# Reading a nanobody interface on a NIPSNAP domain

The target is a NIPSNAP domain-containing protein from the TACK group of archaea.

Target sequence: MLYIFNFNLKEYKVMEYQKFIKENEKTMVEHAPKGWKYMGTYFYVLGFGPYTAAQFWEISDYADFDTFRNHEDPTWLKLMERSMEFGTPEPTPAWLLREAGDTKITEPKKKP

Starting nanobody: EVQLVESGGGLVQAGGSLRLSCVASGISVSKFQFAWYRQPPGNERDWVATIFSEYMDYADSVKGRFTVSRDNAKNTLYLQMNSLEPEDTATYYCWDGLEDIWGQGTLVTVSS

Predicted complex (target, then binder):
Amino acid sequence: MLYIFNFNLKEYKVMEYQKFIKENEKTMVEHAPKGWKYMGTYFYVLGFGPYTAAQFWEISDYADFDTFRNHEDPTWLKLMERSMEFGTPEPTPAWLLREAGDTKITEPKKKP
Amino acid sequence: EVQLVESGGGLVQAGGSLRLSCVASGISVSKFQFAWYRQPPGNERDWVATIFSEYMDYADSVKGRFTVSRDNAKNTLYLQMNSLEPEDTATYYCWDGLEDIWGQGTLVTVSS
């Protein structure tokens, strides 16, 4: 399943947020909750959606929410807190997507 | 299972104060984004305040009058509402940003 944190960035903070992600992305992955696989951070470039950016995470099932909630890593919590400073004050809802089964291209995934 | 239960609503005169509580079960209130929203009678739900760890922010209409906080020992979020105005009349909701979970709401009525 794909969990998507949608968010809006403060005016003039897009470049600073991109720098923040570049500098901290490895640390964020190293300290992330167990079962949460980081898939990337993306900026919306076209469309009528209310969001500036999205961060994509892969999870296996609903038990991964319990793991997230119980995650007490201070480095993780500090990074999440710092990331909030780039966003507009009103929170945005997340999306949870599951794969439409048997609809993918059948080629094996290539490692980066 | 995560549950959010609001309380502390009631009738108050303009200029008065109320403190709302949101008791969480199944999670710690210190770990992820929580927010207060309000729905005025016959209107859409409006964002009021956000809390994540040490990060707090407010809608412009309530800034300086409302304060969001938490008590980790009681697993409770608070909304302290001061200098209440008739326009603050609404049902107030607590919200969990991870799974988009809402409480049942508590009614606040501010009389002139």
């Amino acid at each position: 399943m794909l969990y998507i944190f949608n968010f809006n960035l403060k005016e003039y903070k897009v470049m600073e947020y991109q720098k923040f992600i570049k500098e901290n992305e490895k640390t964020m992955v190293e300290h992330a909750p167990k079962g949460w696989k980081y898939m990337g951070t993306y900026f919306y470039v076209l469309g009528f959606g209310p969001y500036t950016a999205a961060q994509f995470w892969e999870i296996s099932d609903y038990a991964d929410f319990d793991t997230f909630r119980n995650h007490e890593d201070p480095t993780w919590l500090k990074l999440m807190e710092r990331s909030m400073e780039f966003g507009t004050p009103e929170p945005t809802p997340a999306w949870l997507l599951r794969e439409a089964g048997d609809t993918k291209i059948t080629e094996p995934k290539k490692k980066p | 299972e995560v549950q959010l239960v609001e309380s502390g609503g009631g009738l108050v005169q303009a200029g008065g104060s109320l403190r709302l509580s949101c008791v969480a079960s199944g999670i710690s209130v210190s770990k992820f984004q929580f927010a207060w929203y309000r729905q005025p009678p016959g209107n859409e739900r409006d964002w009021v305040a956000t809390i994540f760890s040490e990060y707090m922010d407010y809608a412009d209409s309530v800034k300086g009058r409302f304060t969001v906080s938490r008590d980790n020992a009681k697993n409770t979020l608070y909304l302290q509402m001061n200098s209440l105005e008739p326009e603050d009349t609404a049902t107030y909701y607590c919200w969990d940003g991870l799974e988009d979970i809402w409480g049942q709401g508590t009614l606040v009525t501010v009389s002139s």

The target's site spans helices bearing Phe65, Phe68, Arg69, Met80, Glu81 and Met84, strands bearing Tyr3 and Phe5, and a proline-rich loop from Pro89 to Pro93. Numbering is sequential along each chain, with no antibody scheme.

All structures and binding outcomes here are computed predictions, not measurements. Each step changes the baseline, the best nanobody so far, and is compared with it.

## CDR1 and CDR3 at the target's helices

Step 1. The binder's Lys31 touches target Arg69 and Glu72. Its Leu98 contacts Phe65, Phe68 and Arg69, with a backbone hydrogen bond to Tyr3. Does K31R/L98I gain or lose predicted affinity?

Prediction: It loses a great deal. Arg31 forms a salt bridge with Glu72 and reaches Leu77, but both new residues miss Arg69. The binder also loses Asp96's salt bridge to Arg69 and Phe32's contact with Phe5. Disturbed packing around Arg69 may be responsible, though neither change is isolated.

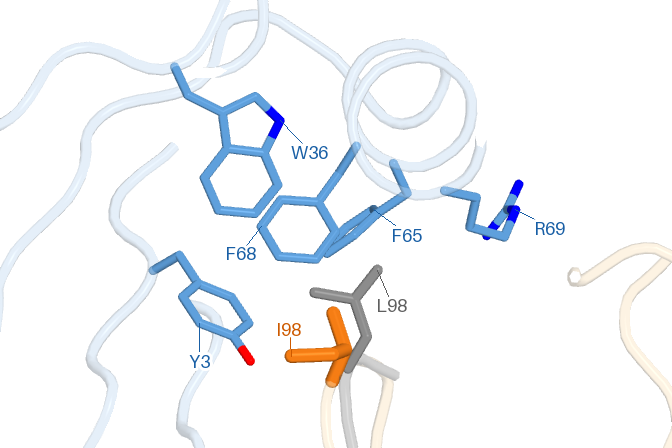
L98I beside target Tyr3, Phe65, Phe68 and Arg69, with the old side chain gray, the new one orange and target residues blue. Each close-up shows one of several predicted models, with close polar atoms joined by dashes; some don't hold up in repeat predictions, and the text doesn't count them.

Step 2. The binder's Glu99 rests on target Phe65 and forms a salt bridge with Arg69. Is E99V a predicted improvement or a regression?

Prediction: Neither; it performs on par, and Glu99 stays. Valine keeps the Phe65 contact without the salt bridge, perhaps dispensable because the binder's Asp96 already pairs with Arg69.

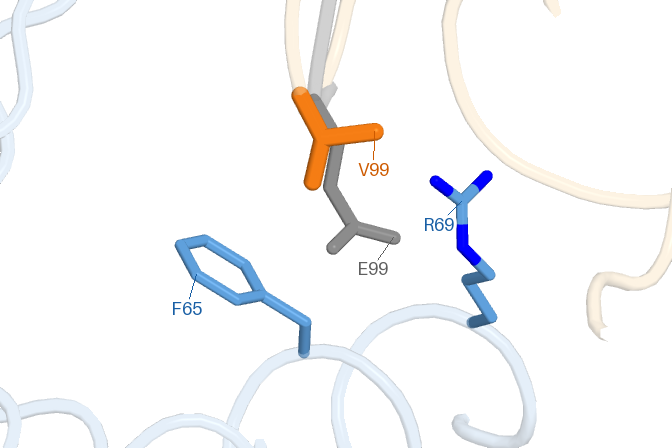
E99V beside target Phe65 and Arg69.

## CDR2, CDR3 and the strand edge

Step 3. The binder's Glu54 lies against target Glu81, hydrogen bonding through its backbone, while Gly97 only grazes Tyr3 and Ala94. Gain, loss or no change from E54N/G97R?

Prediction: Gain, and both changes enter the baseline. Asn54 has no stable contact, while Arg97 reaches target Phe5. In the binder's framework, Tyr37 gains a hydrogen bond to the Pro89 backbone and Trp102 meets Pro91, as Trp47 loses some contact. Relieving repulsion from Glu81 or filling space beside Phe5 could help; the credit cannot be divided.

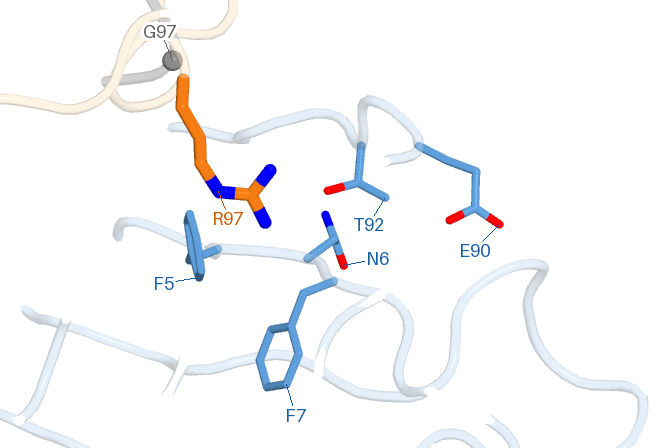
G97R beside target Phe5, Asn6, Phe7, Glu90 and Thr92.

Step 4. The binder's Arg97 now lies against target Phe5. Weaker or stronger: the modelled binding with R97D?

Prediction: Much weaker, so Arg97 stays. Aspartate only brushes Tyr3 and Thr92, and the binder's Tyr37 and Trp102 leave the proline-rich loop while Trp47 moves closer. A negative charge is probably unwelcome between aromatic Phe5 and acidic Glu90.

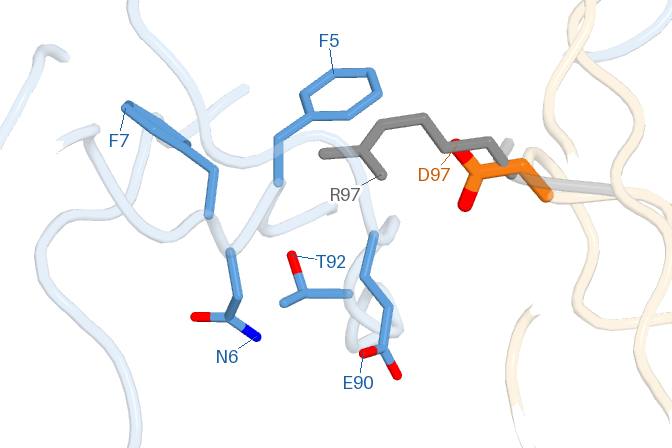
R97D beside target Phe5, Asn6, Phe7, Glu90 and Thr92.

Step 5. The binder's Asp100 touches target Pro93 and Ala94. If the budget covers only predicted improvements, does D100Y qualify?

Prediction: It doesn't; binding is flat. Tyrosine lies on Thr92 and Pro93 instead, apparently trading one peripheral contact for another.

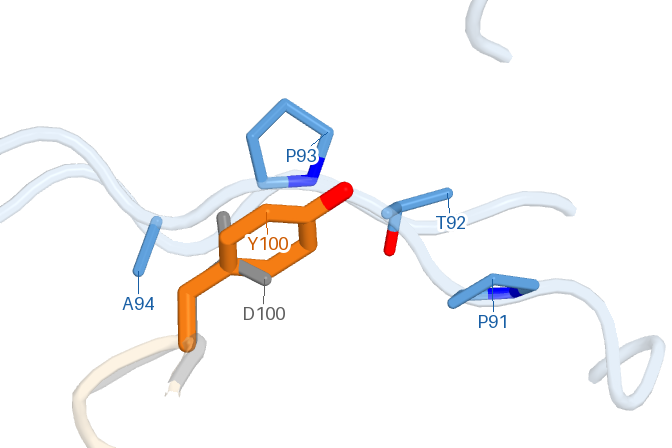
D100Y beside target Pro91, Thr92, Pro93 and Ala94.

Step 6. The binder's Glu99 still contacts target Phe65 and pairs with Arg69. Does E99I gain or lose predicted affinity?

Prediction: Neither; affinity is conserved, and the baseline stands. Like valine, isoleucine keeps Phe65 and gives up the salt bridge, again suggesting that this charge is optional. Framework contacts along the proline-rich loop reshuffle to no net effect.

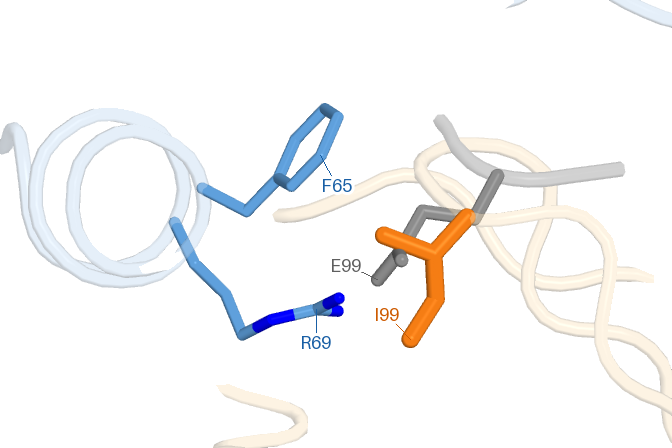
E99I beside target Phe65 and Arg69.

## The rim and the methionine patch

Step 7. The binder's Ser28, in CDR1, makes only glancing contact with target Arg69 and Asn70. Is S28T a predicted improvement or a regression?

Prediction: An improvement, and Thr28 is carried forward. It skims the same residues, so the contacts do not explain the gain. Its branched side chain might steady the loop.

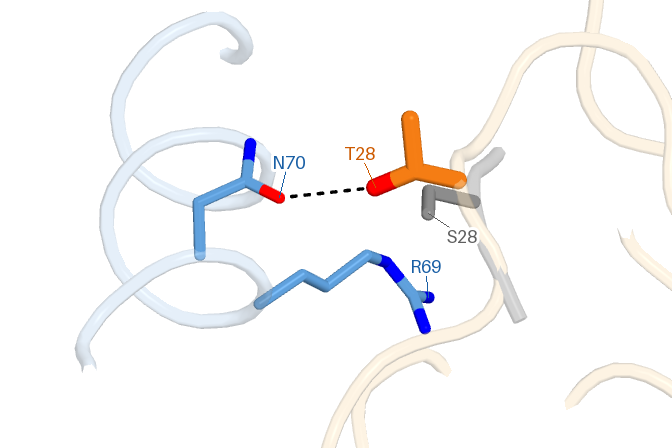
S28T beside target Arg69 and Asn70.

Step 8. The binder's Phe52, in CDR2, covers target Met80, Glu81 and Met84. Gain, loss or no change from F52N?

Prediction: Loss, so Phe52 stays. Asparagine reaches only Met84. A small polar amide is probably a poor cover for the greasy methionine side chains.

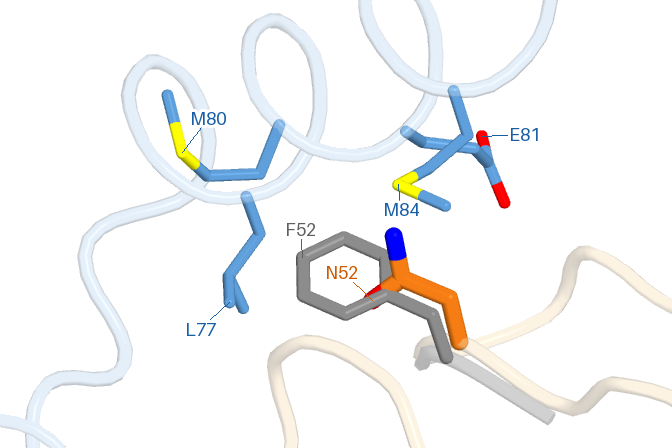
F52N beside target Leu77, Met80, Glu81 and Met84.

Step 9. The binder's Asp100 sits against target Pro93 and Ala94. Weaker or stronger: the modelled binding with D100T?

Prediction: Neither, and the baseline is unchanged. Threonine keeps the same contacts, suggesting that the charge matters little. Elsewhere, the binder's Phe52 slips off Met84.

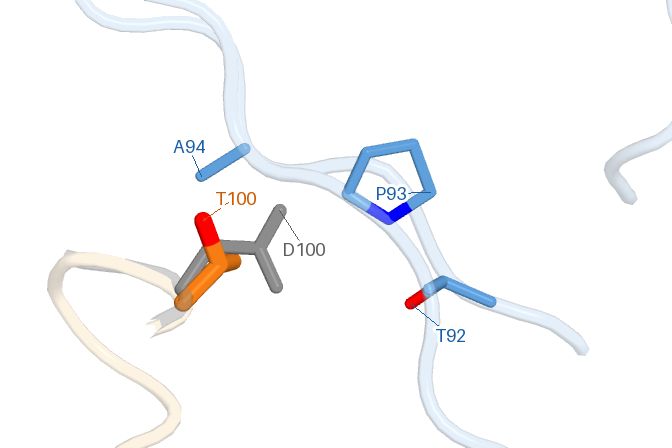
D100T beside target Thr92, Pro93 and Ala94.

Step 10. The binder's Thr28 skims target Arg69 and Asn70, while Leu98 nestles against Phe65, Phe68 and Arg69. With funds only for predicted gains, does T28N/L98W qualify?

Prediction: It doesn't; binding goes down. Asn28 remains marginal. Trp98 keeps Phe68 and the backbone bond to Tyr3, but exchanges Phe65 and Arg69 for Phe5 and Met80. The binder's Asp96 loses its salt bridge, as in step 1. The bulky ring may distort this pocket, although losing Thr28 could also contribute.

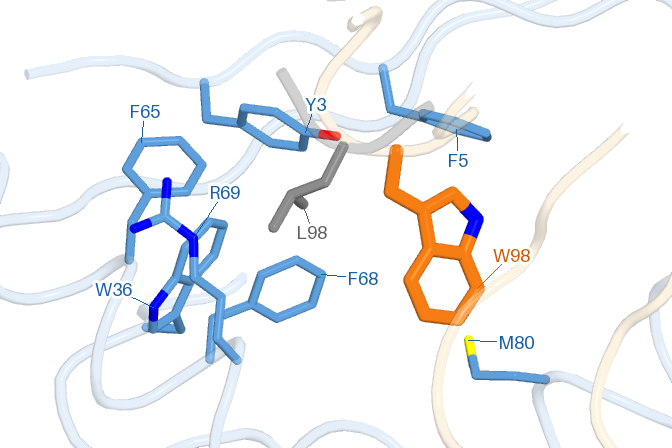
L98W beside target Tyr3, Phe5, Phe65, Phe68, Arg69 and Met80.

Step 11. The binder's Phe52 contacts target Met80, Glu81 and Met84. Does F52Y gain or lose predicted affinity?

Prediction: Neither, so phenylalanine remains. Tyrosine loses Glu81 but still covers both methionines, which seems to be what this position mainly needs.

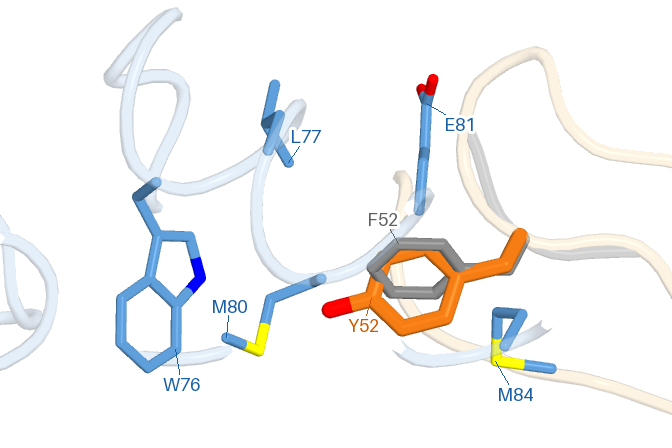
F52Y beside target Leu77, Met80, Glu81 and Met84.

## The CDR1 backbone and the proline-rich loop

Step 12. The binder's Ser30 leans on target Arg69. Is S30G a predicted improvement or a regression?

Prediction: An improvement, and Gly30 joins the baseline. Glycine itself hardly meets Arg69 or Asn70, but the neighbouring Lys31 gains a backbone-to-backbone hydrogen bond with Arg69. Removing the side chain may let CDR1 settle more comfortably against the helix.

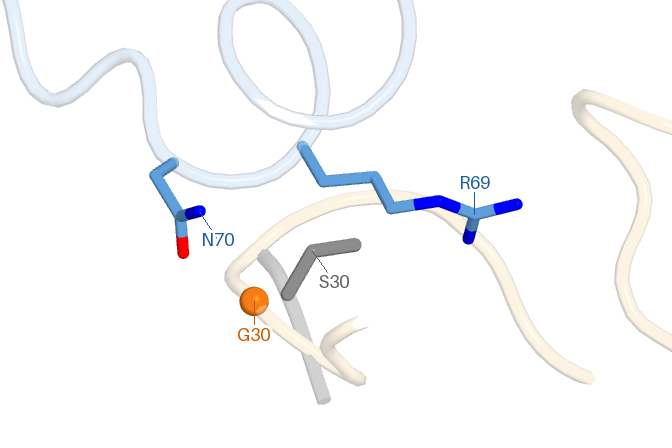
S30G beside target Arg69 and Asn70.

Step 13. The binder's Asp100 now touches only target Pro93. Gain, loss or no change from D100W?

Prediction: No change, and Asp100 stays. Tryptophan spreads over Pro91, Thr92 and Pro93, and the binder's Tyr55 picks up Glu81. Extra contact at this edge apparently adds little.

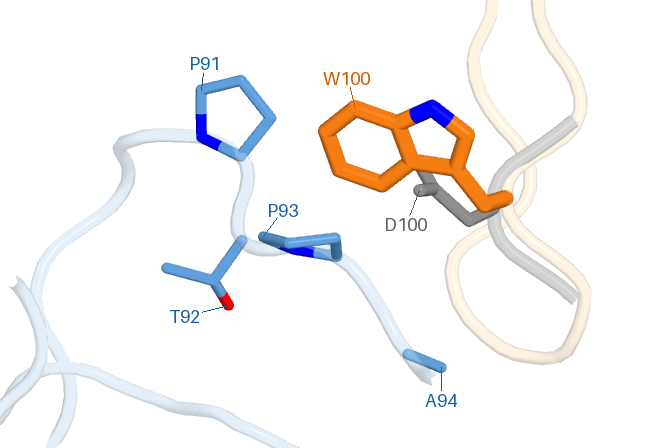
D100W beside target Pro91, Thr92, Pro93 and Ala94.

Step 14. The binder's Lys31 touches target Glu72 and bonds to the Arg69 backbone, while Asp100 touches Pro93. Weaker or stronger: the modelled binding with K31P/D100N?

Prediction: Neither, so the baseline holds. Proline has no backbone NH to donate, and the Arg69 bond disappears, but its ring meets Glu72 and Leu77. Asn100 makes no lasting contact. Unless the changes offset each other, that hydrogen bond is not essential.

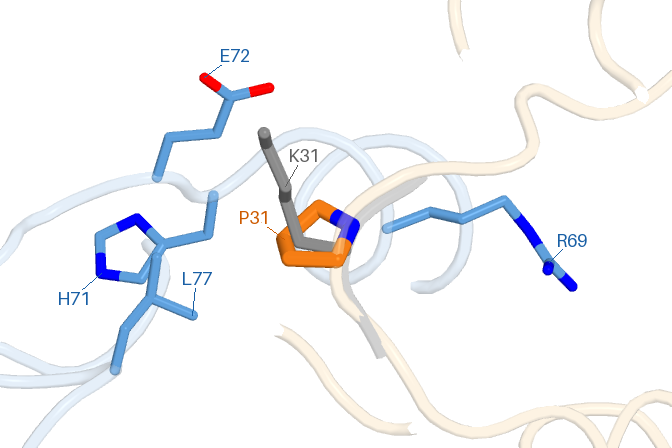
K31P beside target Arg69, His71, Glu72 and Leu77.

## Side chains facing the helices and strands

Step 15. The binder's Phe52 lies across target Met80, Glu81 and Met84. If only predicted improvements are worth making, does F52L qualify?

Prediction: It qualifies; binding goes up, and Leu52 enters the baseline. Leucine keeps the same partners, and the binder's Tyr55 gains contact with Glu81. A smaller, flexible hydrophobic side chain may fit more snugly than a ring while preserving the cover that asparagine lacks.

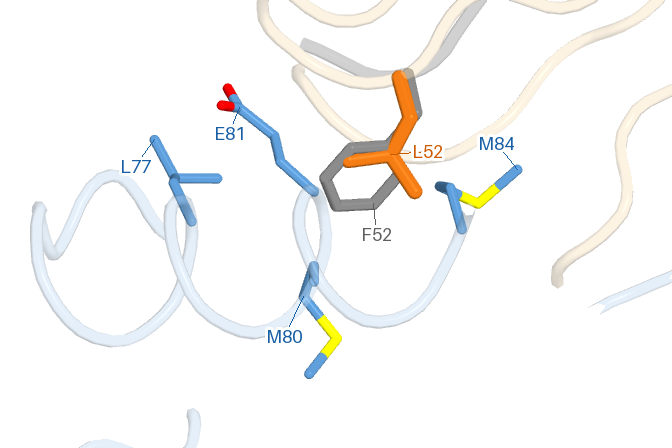
F52L beside target Leu77, Met80, Glu81 and Met84.

Step 16. The binder's Tyr55 rests on target Glu81 and Met84. Leu98 contacts Phe65, Phe68 and Arg69 and bonds to Tyr3. Does Y55N/L98I gain or lose predicted affinity?

Prediction: It loses heavily and is dropped. Asn55 has no stable contact, while Ile98 keeps leucine's partners. CDR1 also loosens: Thr28 loses a hydrogen bond it has by now formed with Asn70, and Lys31 lets go of Arg69 and Glu72. Uncovering Met84 is one plausible cause. Isoleucine, which branches closer to the backbone than leucine, is another, since it also features in the large loss of step 1.

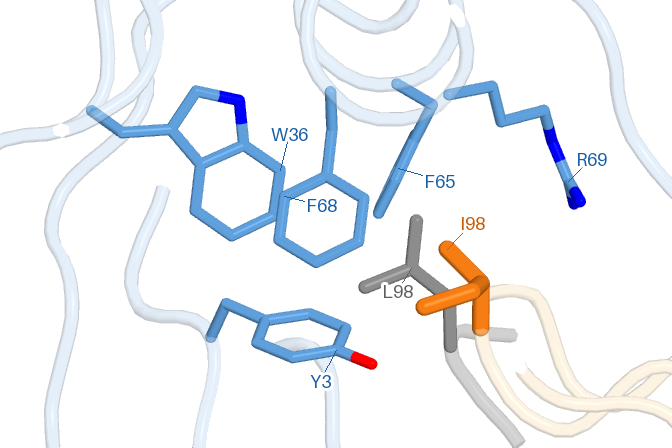
L98I beside target Tyr3, Phe65, Phe68 and Arg69.

Step 17. The binder's Ile27 lies against target Arg69. Is I27E a predicted improvement or a regression?

Prediction: Neither; it performs on par, and Ile27 stays. Glutamate keeps the contact and adds a salt bridge, while Lys31's backbone bond is lost. With the binder's Asp96 and Glu99 already beside Arg69, another acid may have little to offer.

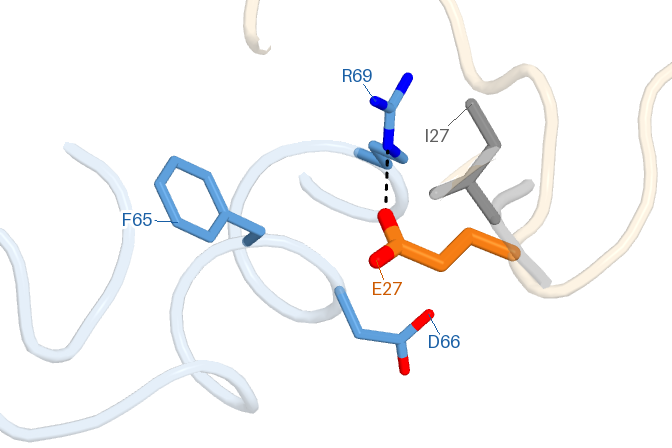
I27E beside target Phe65, Asp66 and Arg69.

Step 18. The binder's Arg97 lies on target Phe5 and now hydrogen bonds to Thr92 and the Asn6 backbone. Gain, loss or no change from R97S?

Prediction: No change, and Arg97 is retained. Serine only grazes Tyr3 and Ala94. The binder loses Tyr37's bond to Pro89, Lys31's bond to Arg69 and Gln33's contact with Met84, while Trp47 and Trp95 gain contacts on the proline-rich loop, perhaps compensating. The loss in step 4 therefore more likely reflects aspartate's charge than arginine's absence.

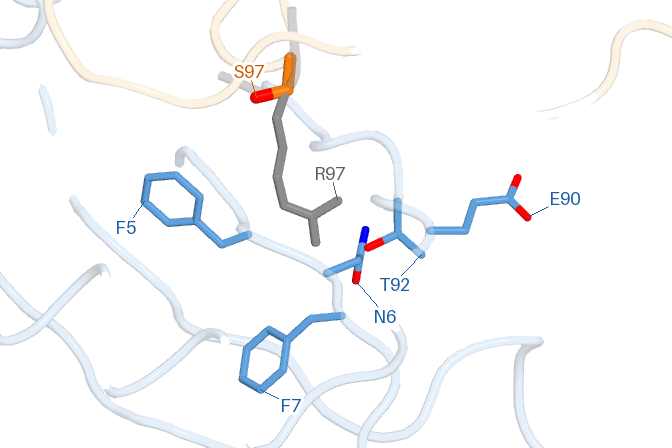
R97S beside target Phe5, Asn6, Phe7, Glu90 and Thr92.

## What this target wants

The best design carries S28T/S30G/F52L/E54N/G97R. It is predicted to bind far better than the starting nanobody, with a confidently modelled interface.

Final sequence: EVQLVESGGGLVQAGGSLRLSCVASGITVGKFQFAWYRQPPGNERDWVATILSNYMDYADSVKGRFTVSRDNAKNTLYLQMNSLEPEDTATYYCWDRLEDIWGQGTLVTVSS

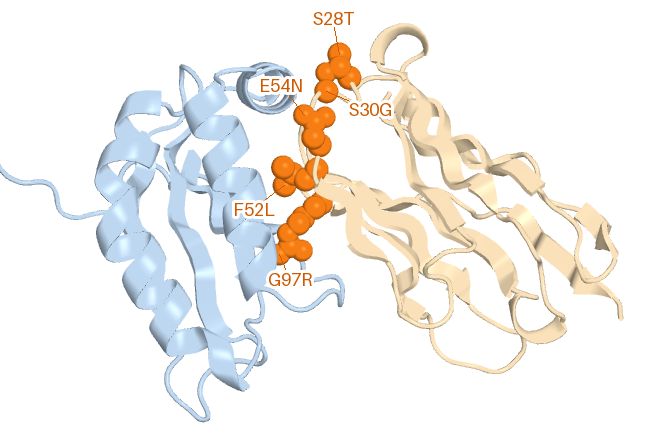
The whole final complex, with the target pale blue, the binder pale orange and side chains that differ from the start as orange spheres.

The predictions favor hydrophobic cover for the target's Met80 and Met84. At binder position 52, leucine does best, phenylalanine and tyrosine are workable, and asparagine is unfavorable. They also favor keeping the binder's Tyr55 on Met84 and its Leu98 against Phe65, Phe68 and Arg69, though these positions change only in pairs.

Around the target's Arg69, the favored binder has Thr28, Gly30 and a salt bridge from Asp96, which is never changed directly. Charge at binder positions 27 and 99 appears optional. Position 97 accepts arginine or serine, but aspartate should be avoided, and neutral Asn54 accompanies Arg97 in the favored design.

The binder's aromatic Tyr37, Trp47, Trp95 and Trp102 line the target's proline-rich loop, though their importance is untested. Nearby position 100 tolerates varied side chains without predicted benefit. Overall, the predictions favor well-fitted hydrophobic side chains and a close-lying CDR1 over extra bulk or additional salt bridges.